# A nanobody against a phage regulatory CII family protein

The target was a phage regulatory CII family protein from Pseudodesulfovibrio: MSTPSLTEIVRDMVLNSGVPAKAVATEIRKPYTTLLRELNPDDDGCKLGVDLLGPIMKTCGNVAPLRFLASAMEYRIVPMQNVEPDKSTLADELLDDLPALAAYHKSMLDGENLEVVNRKMHQAIIELEENFVMYRRDYMKMAG

The starting binder was this nanobody: EVQLVESGGGLVQAGGSLRLSCVASGITIKGGSLAWYRQPPGNERDWVATITQFVRISADSVKGRFTVSRDNAKNTLYLQMNSLEPEDTATYYCWDSKHQIWGQGTLVTVSS

Backbone model:
Amino acid sequence: MSTPSLTEIVRDMVLNSGVPAKAVATEIRKPYTTLLRELNPDDDGCKLGVDLLGPIMKTCGNVAPLRFLASAMEYRIVPMQNVEPDKSTLADELLDDLPALAAYHKSMLDGENLEVVNRKMHQAIIELEENFVMYRRDYMKMAG
Amino acid sequence: EVQLVESGGGLVQAGGSLRLSCVASGITIKGGSLAWYRQPPGNERDWVATITQFVRISADSVKGRFTVSRDNAKNTLYLQMNSLEPEDTATYYCWDSKHQIWGQGTLVTVSS
């Protein structure tokens, strides 16, 4: 059993991102060797500044540190930027959420395990967010 | 099954252009972190470019010449390669960070 620190989670994110740590350092305009020291959880004298957390997550394309903090504060995060409509019309997008909602409700009525029910809940949430993205797009065309 | 398939490689003269494609199946690339790598003959695999939800980043050696992009509707990652040089000769691979999977690669040969 281990309880990782925020520093460890950020280090692991950087090391697994598919962007070399040197390129991450360049993107956030920090010297590479300084970044390595700040990502070392055992270096009490050299810590990553909080303002860099967002830029590092964006560069790595990963929100593991955000998820860690949310869980510690008993909050849930929901991605908004991964929601792009996969249909060409609003009417088609609205039709997508009915099957996803039905699958979610059916999974609970069938007594499926929590992992399955949770996945269907998240899928239904994604469908609803796609509806709003499409509505906003169409609304902006009329307003413009 | 989760799969990445590269295409678009071939023989091209120095100064020429190519566009590589990487088609994903079994996963969606929407909102993901995807990268291009290349392996020159007899050398290690080197990072080329990465696209995330927020940024596009490329190695200094290809900055200004190569552009990574994606088409979510086609579930496809692209690498536009301009002003090709003989040093760009390599097998090019796409990589998906979330699933930690590689494509099979597509060979690019740049002749002088």
């Amino acid at each position: 059993m281990s309880t990782p620190s925020l520093t460890e989670i950020v280090r692991d994110m950087v090391l697994n991102s598919g962007v070399p740590a040197k390129a991450v350092a360049t993107e956030i305009r920090k010297p590479y060797t300084t970044l390595l020291r700040e990502l070392n959880p055992d270096d009490d004298g050299c810590k990553l500044g909080v303002d860099l957390l967002g830029p590092i997550m964006k560069t790595c394309g990963n929100v593991a540190p955000l998820r860690f903090l949310a869980s510690a504060m008993e909050y849930r995060i929901v991605p908004m930027q991964n929601v792009e409509p996969d249909k060409s019309t609003l009417a088609d997008e609205l039709l997508d959420d009915l099957p996803a909602l039905a699958a979610y409700h059916k999974s609970m009525l069938d007594g499926e395990n929590l992992e399955v029910v949770n996945r269907k809940m998240h899928q239904a949430i994604i469908e609803l967010e796609e509806n709003f993205v499409m509505y906003r797009r169409d609304y902006m065309k009329m307003a413009g | 099954e989760v799969q990445l398939v590269e295409s678009g490689g071939g023989l091209v003269q120095a100064g020429g252009s190519l566009r590589l494609s990487c088609v994903a199946s079994g996963i969606t690339i929407k909102g993901g972190s995807l990268a291009w790598y290349r392996q020159p003959p007899g050398n290690e695999r080197d990072w080329v470019a990465t696209i995330t939800q927020f940024v596009r980043i490329s190695a200094d050696s290809v900055k200004g010449r190569f552009t990574v992009s994606r088409d979510n509707a086609k579930n496809t990652l692209y690498l536009q390669m301009n002003s090709l040089e003989p040093e760009d000769t390599a097998t090019y691979y796409c990589w998906d960070s979330k699933h930690q999977i590689w494509g099979q690669g597509t060979l690019v040969t740049v002749s002088s």

At the site, the binder's Tyr37, Trp47, Thr50 and Trp95 gathered around the target loop from Ser17 to Pro20. Its CDR2 loop reached two helices, at target Glu27 and Lys58, while its Gln53 and Lys30 met target Asn82 and Glu84.

All structures and binding effects here were computed, and none were measured. Numbering runs sequentially along each chain, without an antibody scheme. Each variant mutated the working design, meaning the best binder so far, and was compared with it.

## CDR2 and the target helix around Lys58

The first variant combined threonine 50 to aspartate, phenylalanine 54 to tyrosine, isoleucine 57 to proline and glutamine 100 to asparagine. The predicted result was a large loss of binding. No reliable pose emerged, so the cause was unclear, although the changes included both Thr50 and Ile57, which had rested on target Val19.

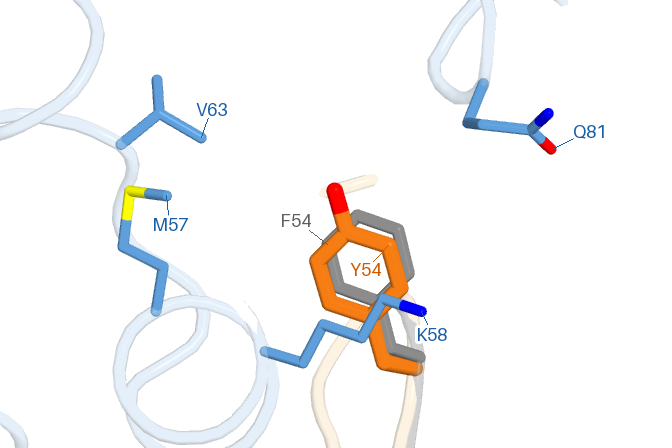
Phenylalanine 54 to tyrosine near target Lys58 and Val63, overlaid on the earlier pose, with the old side chain gray, the new one orange and target residues blue. The close-ups each come from a single predicted structure, whose polar contacts are dashed; the text goes by what most predictions agree on, which may be fewer bonds.

Phenylalanine 54 to glutamine, applied alone, yielded a looser predicted binder. Both side chains lay against target Lys58. Lysine has a long hydrocarbon stem, which a flat ring probably covered better than a flexible amide did.

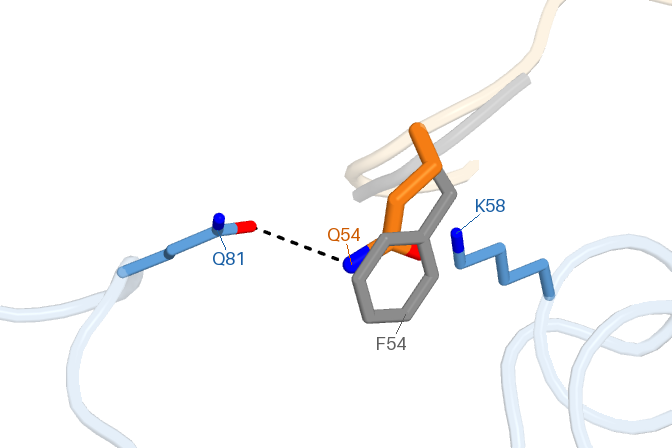
Phenylalanine 54 to glutamine, beside target Lys58 and Gln81.

With threonine 52 to asparagine, predicted binding went up. Threonine had hydrogen-bonded to the backbone of target Lys58; asparagine bonded to the backbones of both Lys58 and Thr59 and still touched Gly61. Its longer reach plausibly suited the end of this helix, where backbone groups lack their usual partners. This became the working design.

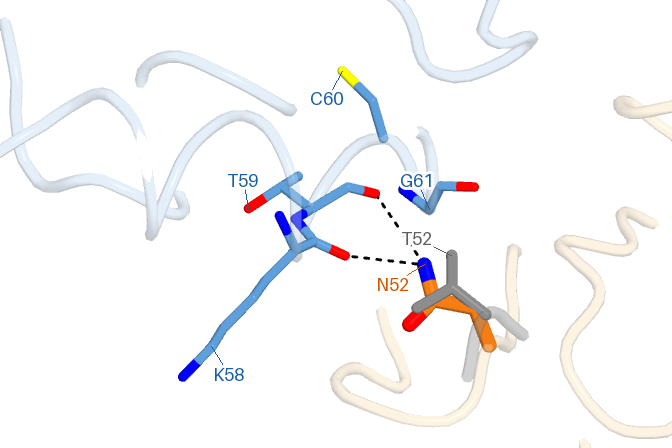
Threonine 52 to asparagine, with target Lys58 through Gly61.

Next came lysine 30 to asparagine, serine 33 to histidine and threonine 50 to isoleucine, and the computed result was a loss. His33 gained backbone hydrogen bonds to target Ser17 and Cys60, and Ile50 reached target Pro20. But the pose shifted, Lys30's salt bridge to target Glu84 disappeared, and binder Tyr37 let go of target Gly18. The new contacts apparently did not cover those costs.

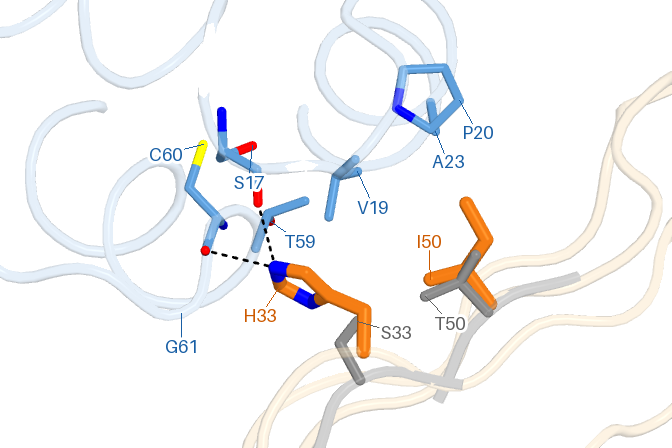
Serine 33 to histidine and threonine 50 to isoleucine near target Ser17, Pro20 and Cys60, with the old binder overlaid on the new pose.

Phenylalanine 54 to glutamate yielded a far looser predicted binder. An acid beside target Lys58 might look attractive, but it only lay against the lysine, without a salt bridge, and binder Gln100 lost a hydrogen bond to target Asn16. As with glutamine, a polar group seemed a poor substitute for the ring.

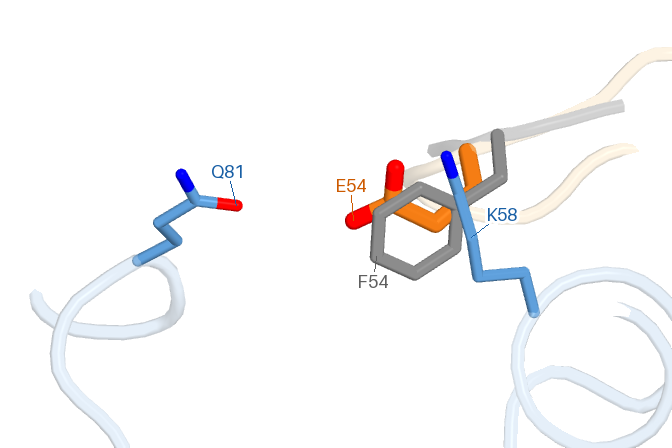
Phenylalanine 54 to glutamate, beside target Lys58 and Gln81.

With asparagine 52 to phenylalanine, glutamine 53 to lysine, phenylalanine 54 to glutamate and serine 97 to leucine, expected binding fell sharply. The complex could not be placed with confidence. Glu54 had already fared badly alone, and a phenyl ring could not supply Asn52's side-chain hydrogen bonding.

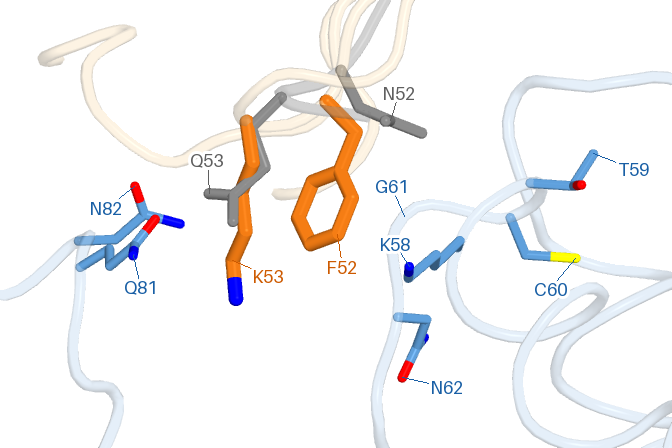
Asparagine 52 to phenylalanine and glutamine 53 to lysine, near target Lys58, Gly61 and Asn82.

## CDR3, CDR1 and the target loop around Ser17

For serine 97 to asparagine, the prediction was parity with the working design. Serine had only grazed target Asn16 and Ser17, whereas asparagine hydrogen-bonded to both backbones. However, binder Trp95 lost its packing against target Ser17 and Gly18, so the effects may have cancelled. The mutation was not kept.

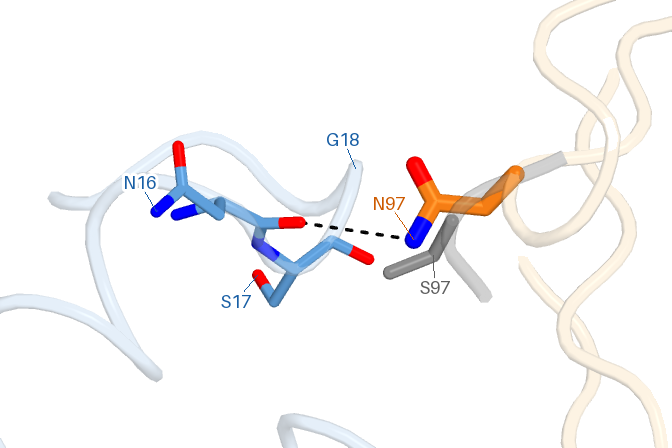
Serine 97 to asparagine, with target Asn16, Ser17 and Gly18.

Glycine 31 to asparagine, serine 33 to valine and serine 97 to asparagine together yielded a roughly equivalent predicted binder. Asn31 and Val33 only brushed the target. Asn97 bonded to the backbone of target Asn16, but binder Tyr37 lost its bond to target Gly18, another apparent trade. The working design stayed as it was.

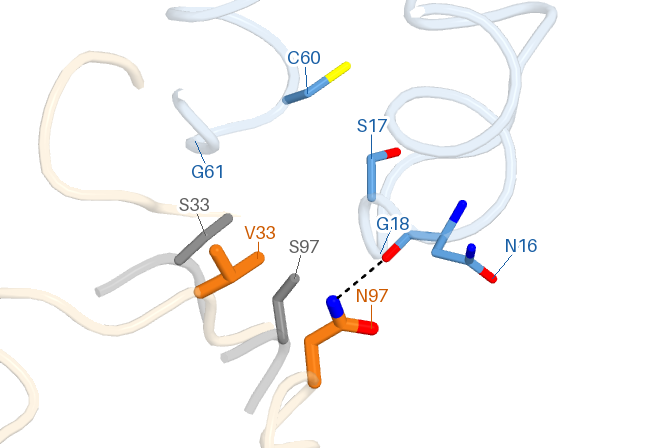
Serine 97 to asparagine and serine 33 to valine, near target Asn16, Ser17 and Gly61.

## Along CDR2, from position 52 to 57

With glycine 31 to asparagine, valine 55 to lysine, arginine 56 to threonine and serine 97 to asparagine, predicted binding rose. Val55 had touched target Thr59; Lys55 lay along target Lys58 and Glu27, forming a salt bridge with the latter. Asn31 settled against target Asn82, Asn97 repeated its backbone bonds, and Thr56 hardly made contact. The salt bridge was a plausible contributor, though no variant isolated it. All four mutations entered the working design.

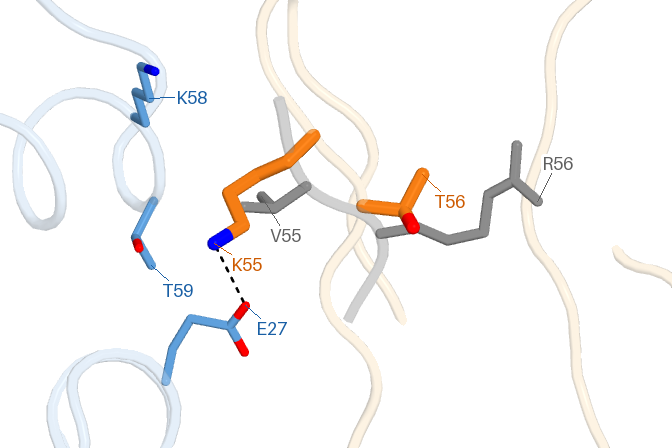
Valine 55 to lysine and arginine 56 to threonine, near target Glu27, Lys58 and Thr59.

For isoleucine 57 to valine, the computed result was about even. The shorter side chain kept contact with target Glu27 and exchanged Thr59 for Val19, suggesting that either branched hydrophobic residue fitted here. Isoleucine was retained.

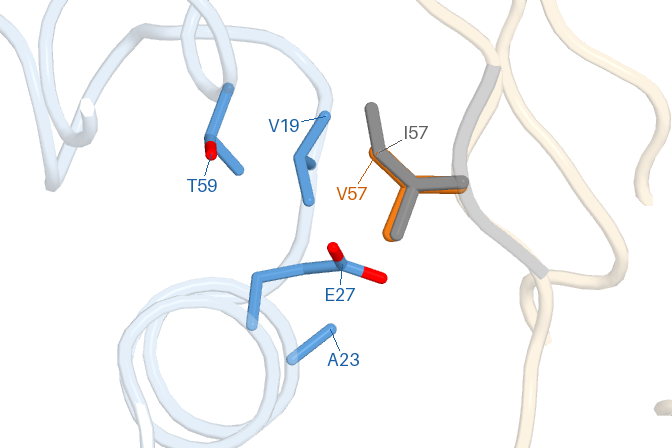
Isoleucine 57 to valine, among target Val19, Ala23, Glu27 and Thr59.

Asparagine 31 to threonine, glutamine 53 to threonine and lysine 55 to aspartate yielded a weaker predicted binder. Thr31 left target Asn82, although Thr53 bonded to that residue through its own backbone. Asp55 gave up the salt bridge and brought a negative charge toward target Glu27, a likely part of the cost.

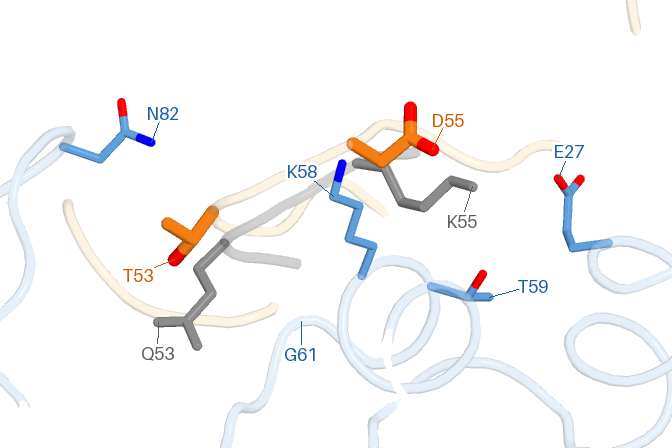
Lysine 55 to aspartate and glutamine 53 to threonine, near target Glu27, Lys58 and Asn82.

With threonine 56 to lysine, expected binding stayed put. Threonine had only skimmed target Glu27, and lysine found no lasting partner, so the added charge apparently had nothing to pair with. Threonine stayed.

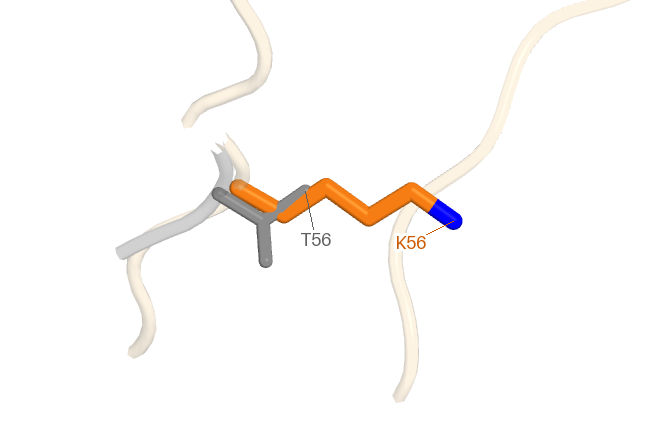
Threonine 56 to lysine, with no target residue close enough to be drawn.

For asparagine 52 to serine, phenylalanine 54 to tyrosine and lysine 55 to glycine, the prediction was a large loss. Tyr54 preserved the ring's contacts with target Lys58, Gly61 and Val63. But Ser52 made neither of asparagine's backbone bonds, Gly55 offered no salt bridge, and binder Asn97 released target Asn16 and Ser17. Losing several polar anchors at once probably mattered.

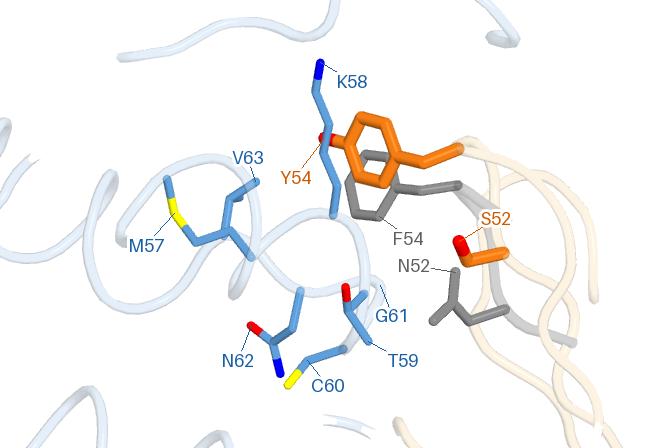
Phenylalanine 54 to tyrosine and asparagine 52 to serine, with target Met57 through Val63.

## The rim and the center of the interface

Serine 33 to valine, serine 58 to tyrosine and histidine 99 to threonine yielded a tighter predicted binder. Val33 only grazed target Ser17 and Gly61, and the other two positions had no stable contact before or after. Elsewhere, binder Thr50 took over from Tyr37 in bonding to target Gly18, and binder Ile57 regained target Val19. The contacts did not clearly explain the gain. All three mutations were carried forward.

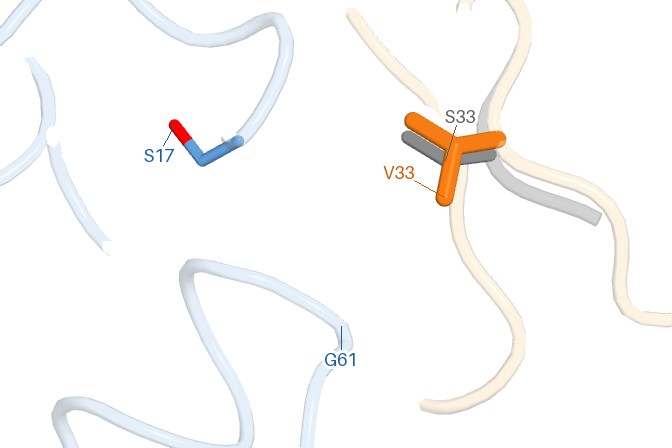
Serine 33 to valine, near target Ser17 and Gly61.

With lysine 30 to phenylalanine, asparagine 52 to tyrosine, phenylalanine 54 to leucine and isoleucine 57 to histidine, predicted binding dropped steeply. No dependable pose was found. The replaced residues had supplied a salt bridge, backbone bonds and nonpolar packing, so no single mutation could be blamed.

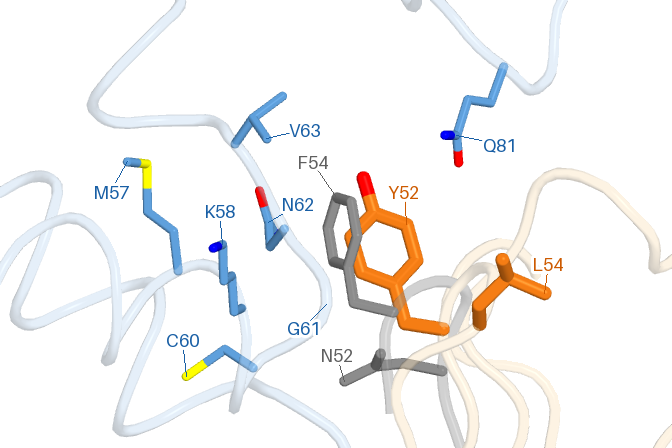
Asparagine 52 to tyrosine and phenylalanine 54 to leucine, near target Lys58, Gly61 and Val63.

For lysine 30 to histidine, threonine 50 to alanine and glutamine 53 to asparagine, the computed result was a large loss. His30 touched target Glu84 without a salt bridge. Ala50, lacking a hydroxyl, lost the bond to target Gly18 and most of its packing. Asn53 bonded to target Asn82, but binder Asn31 stopped doing so. The losses at positions 30 and 50 were both plausible causes.

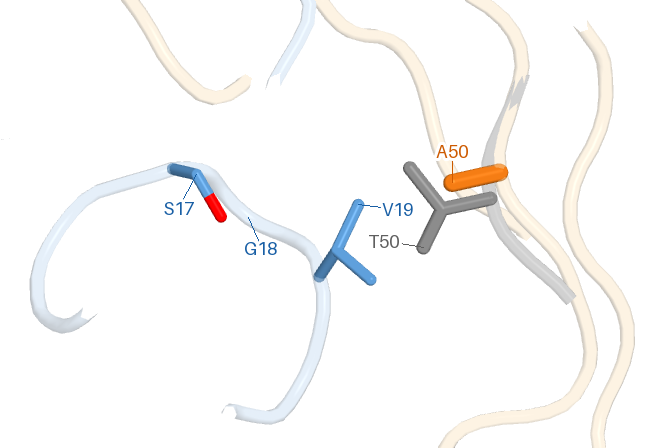
Threonine 50 to alanine, beside target Ser17, Gly18 and Val19.

## What the target wants from a binder

The best design overall, predicted to bind far better than the start, carried Asn31, Val33, Asn52, Lys55, Thr56, Tyr58, Asn97 and Thr99: EVQLVESGGGLVQAGGSLRLSCVASGITIKNGVLAWYRQPPGNERDWVATINQFKTIYADSVKGRFTVSRDNAKNTLYLQMNSLEPEDTATYYCWDNKTQIWGQGTLVTVSS

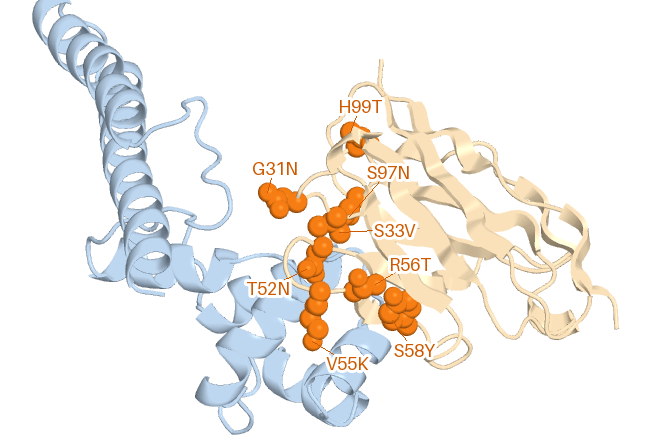
The final complex, with the target pale blue, the binder pale orange and the side chains that differ from the start as orange spheres.

The predictions favored a CDR2 that gripped the target helix ending near Lys58. The clearest single-mutation evidence supported asparagine at binder position 52, for backbone hydrogen bonds, and phenylalanine at 54, for packing on target Lys58, Gly61 and Val63.

Around target Gly18 and Val19, the favored design used Thr50's hydroxyl, the rings of Trp47 and Trp95, and a branched hydrophobic residue at 57. Binder lysines at 30 and 55 paired with target Glu84 and Glu27, while asparagines at 31 and 97 bonded to target Asn82 and Asn16, though none of these four was shown to help alone. Position 56 tolerated threonine or lysine.

The predictions argued against glutamine or glutamate at 54. More tentatively, since these changes came in groups, they disfavored bulky rings or serine at 52, replacing Thr50, and giving up either salt-bridging lysine.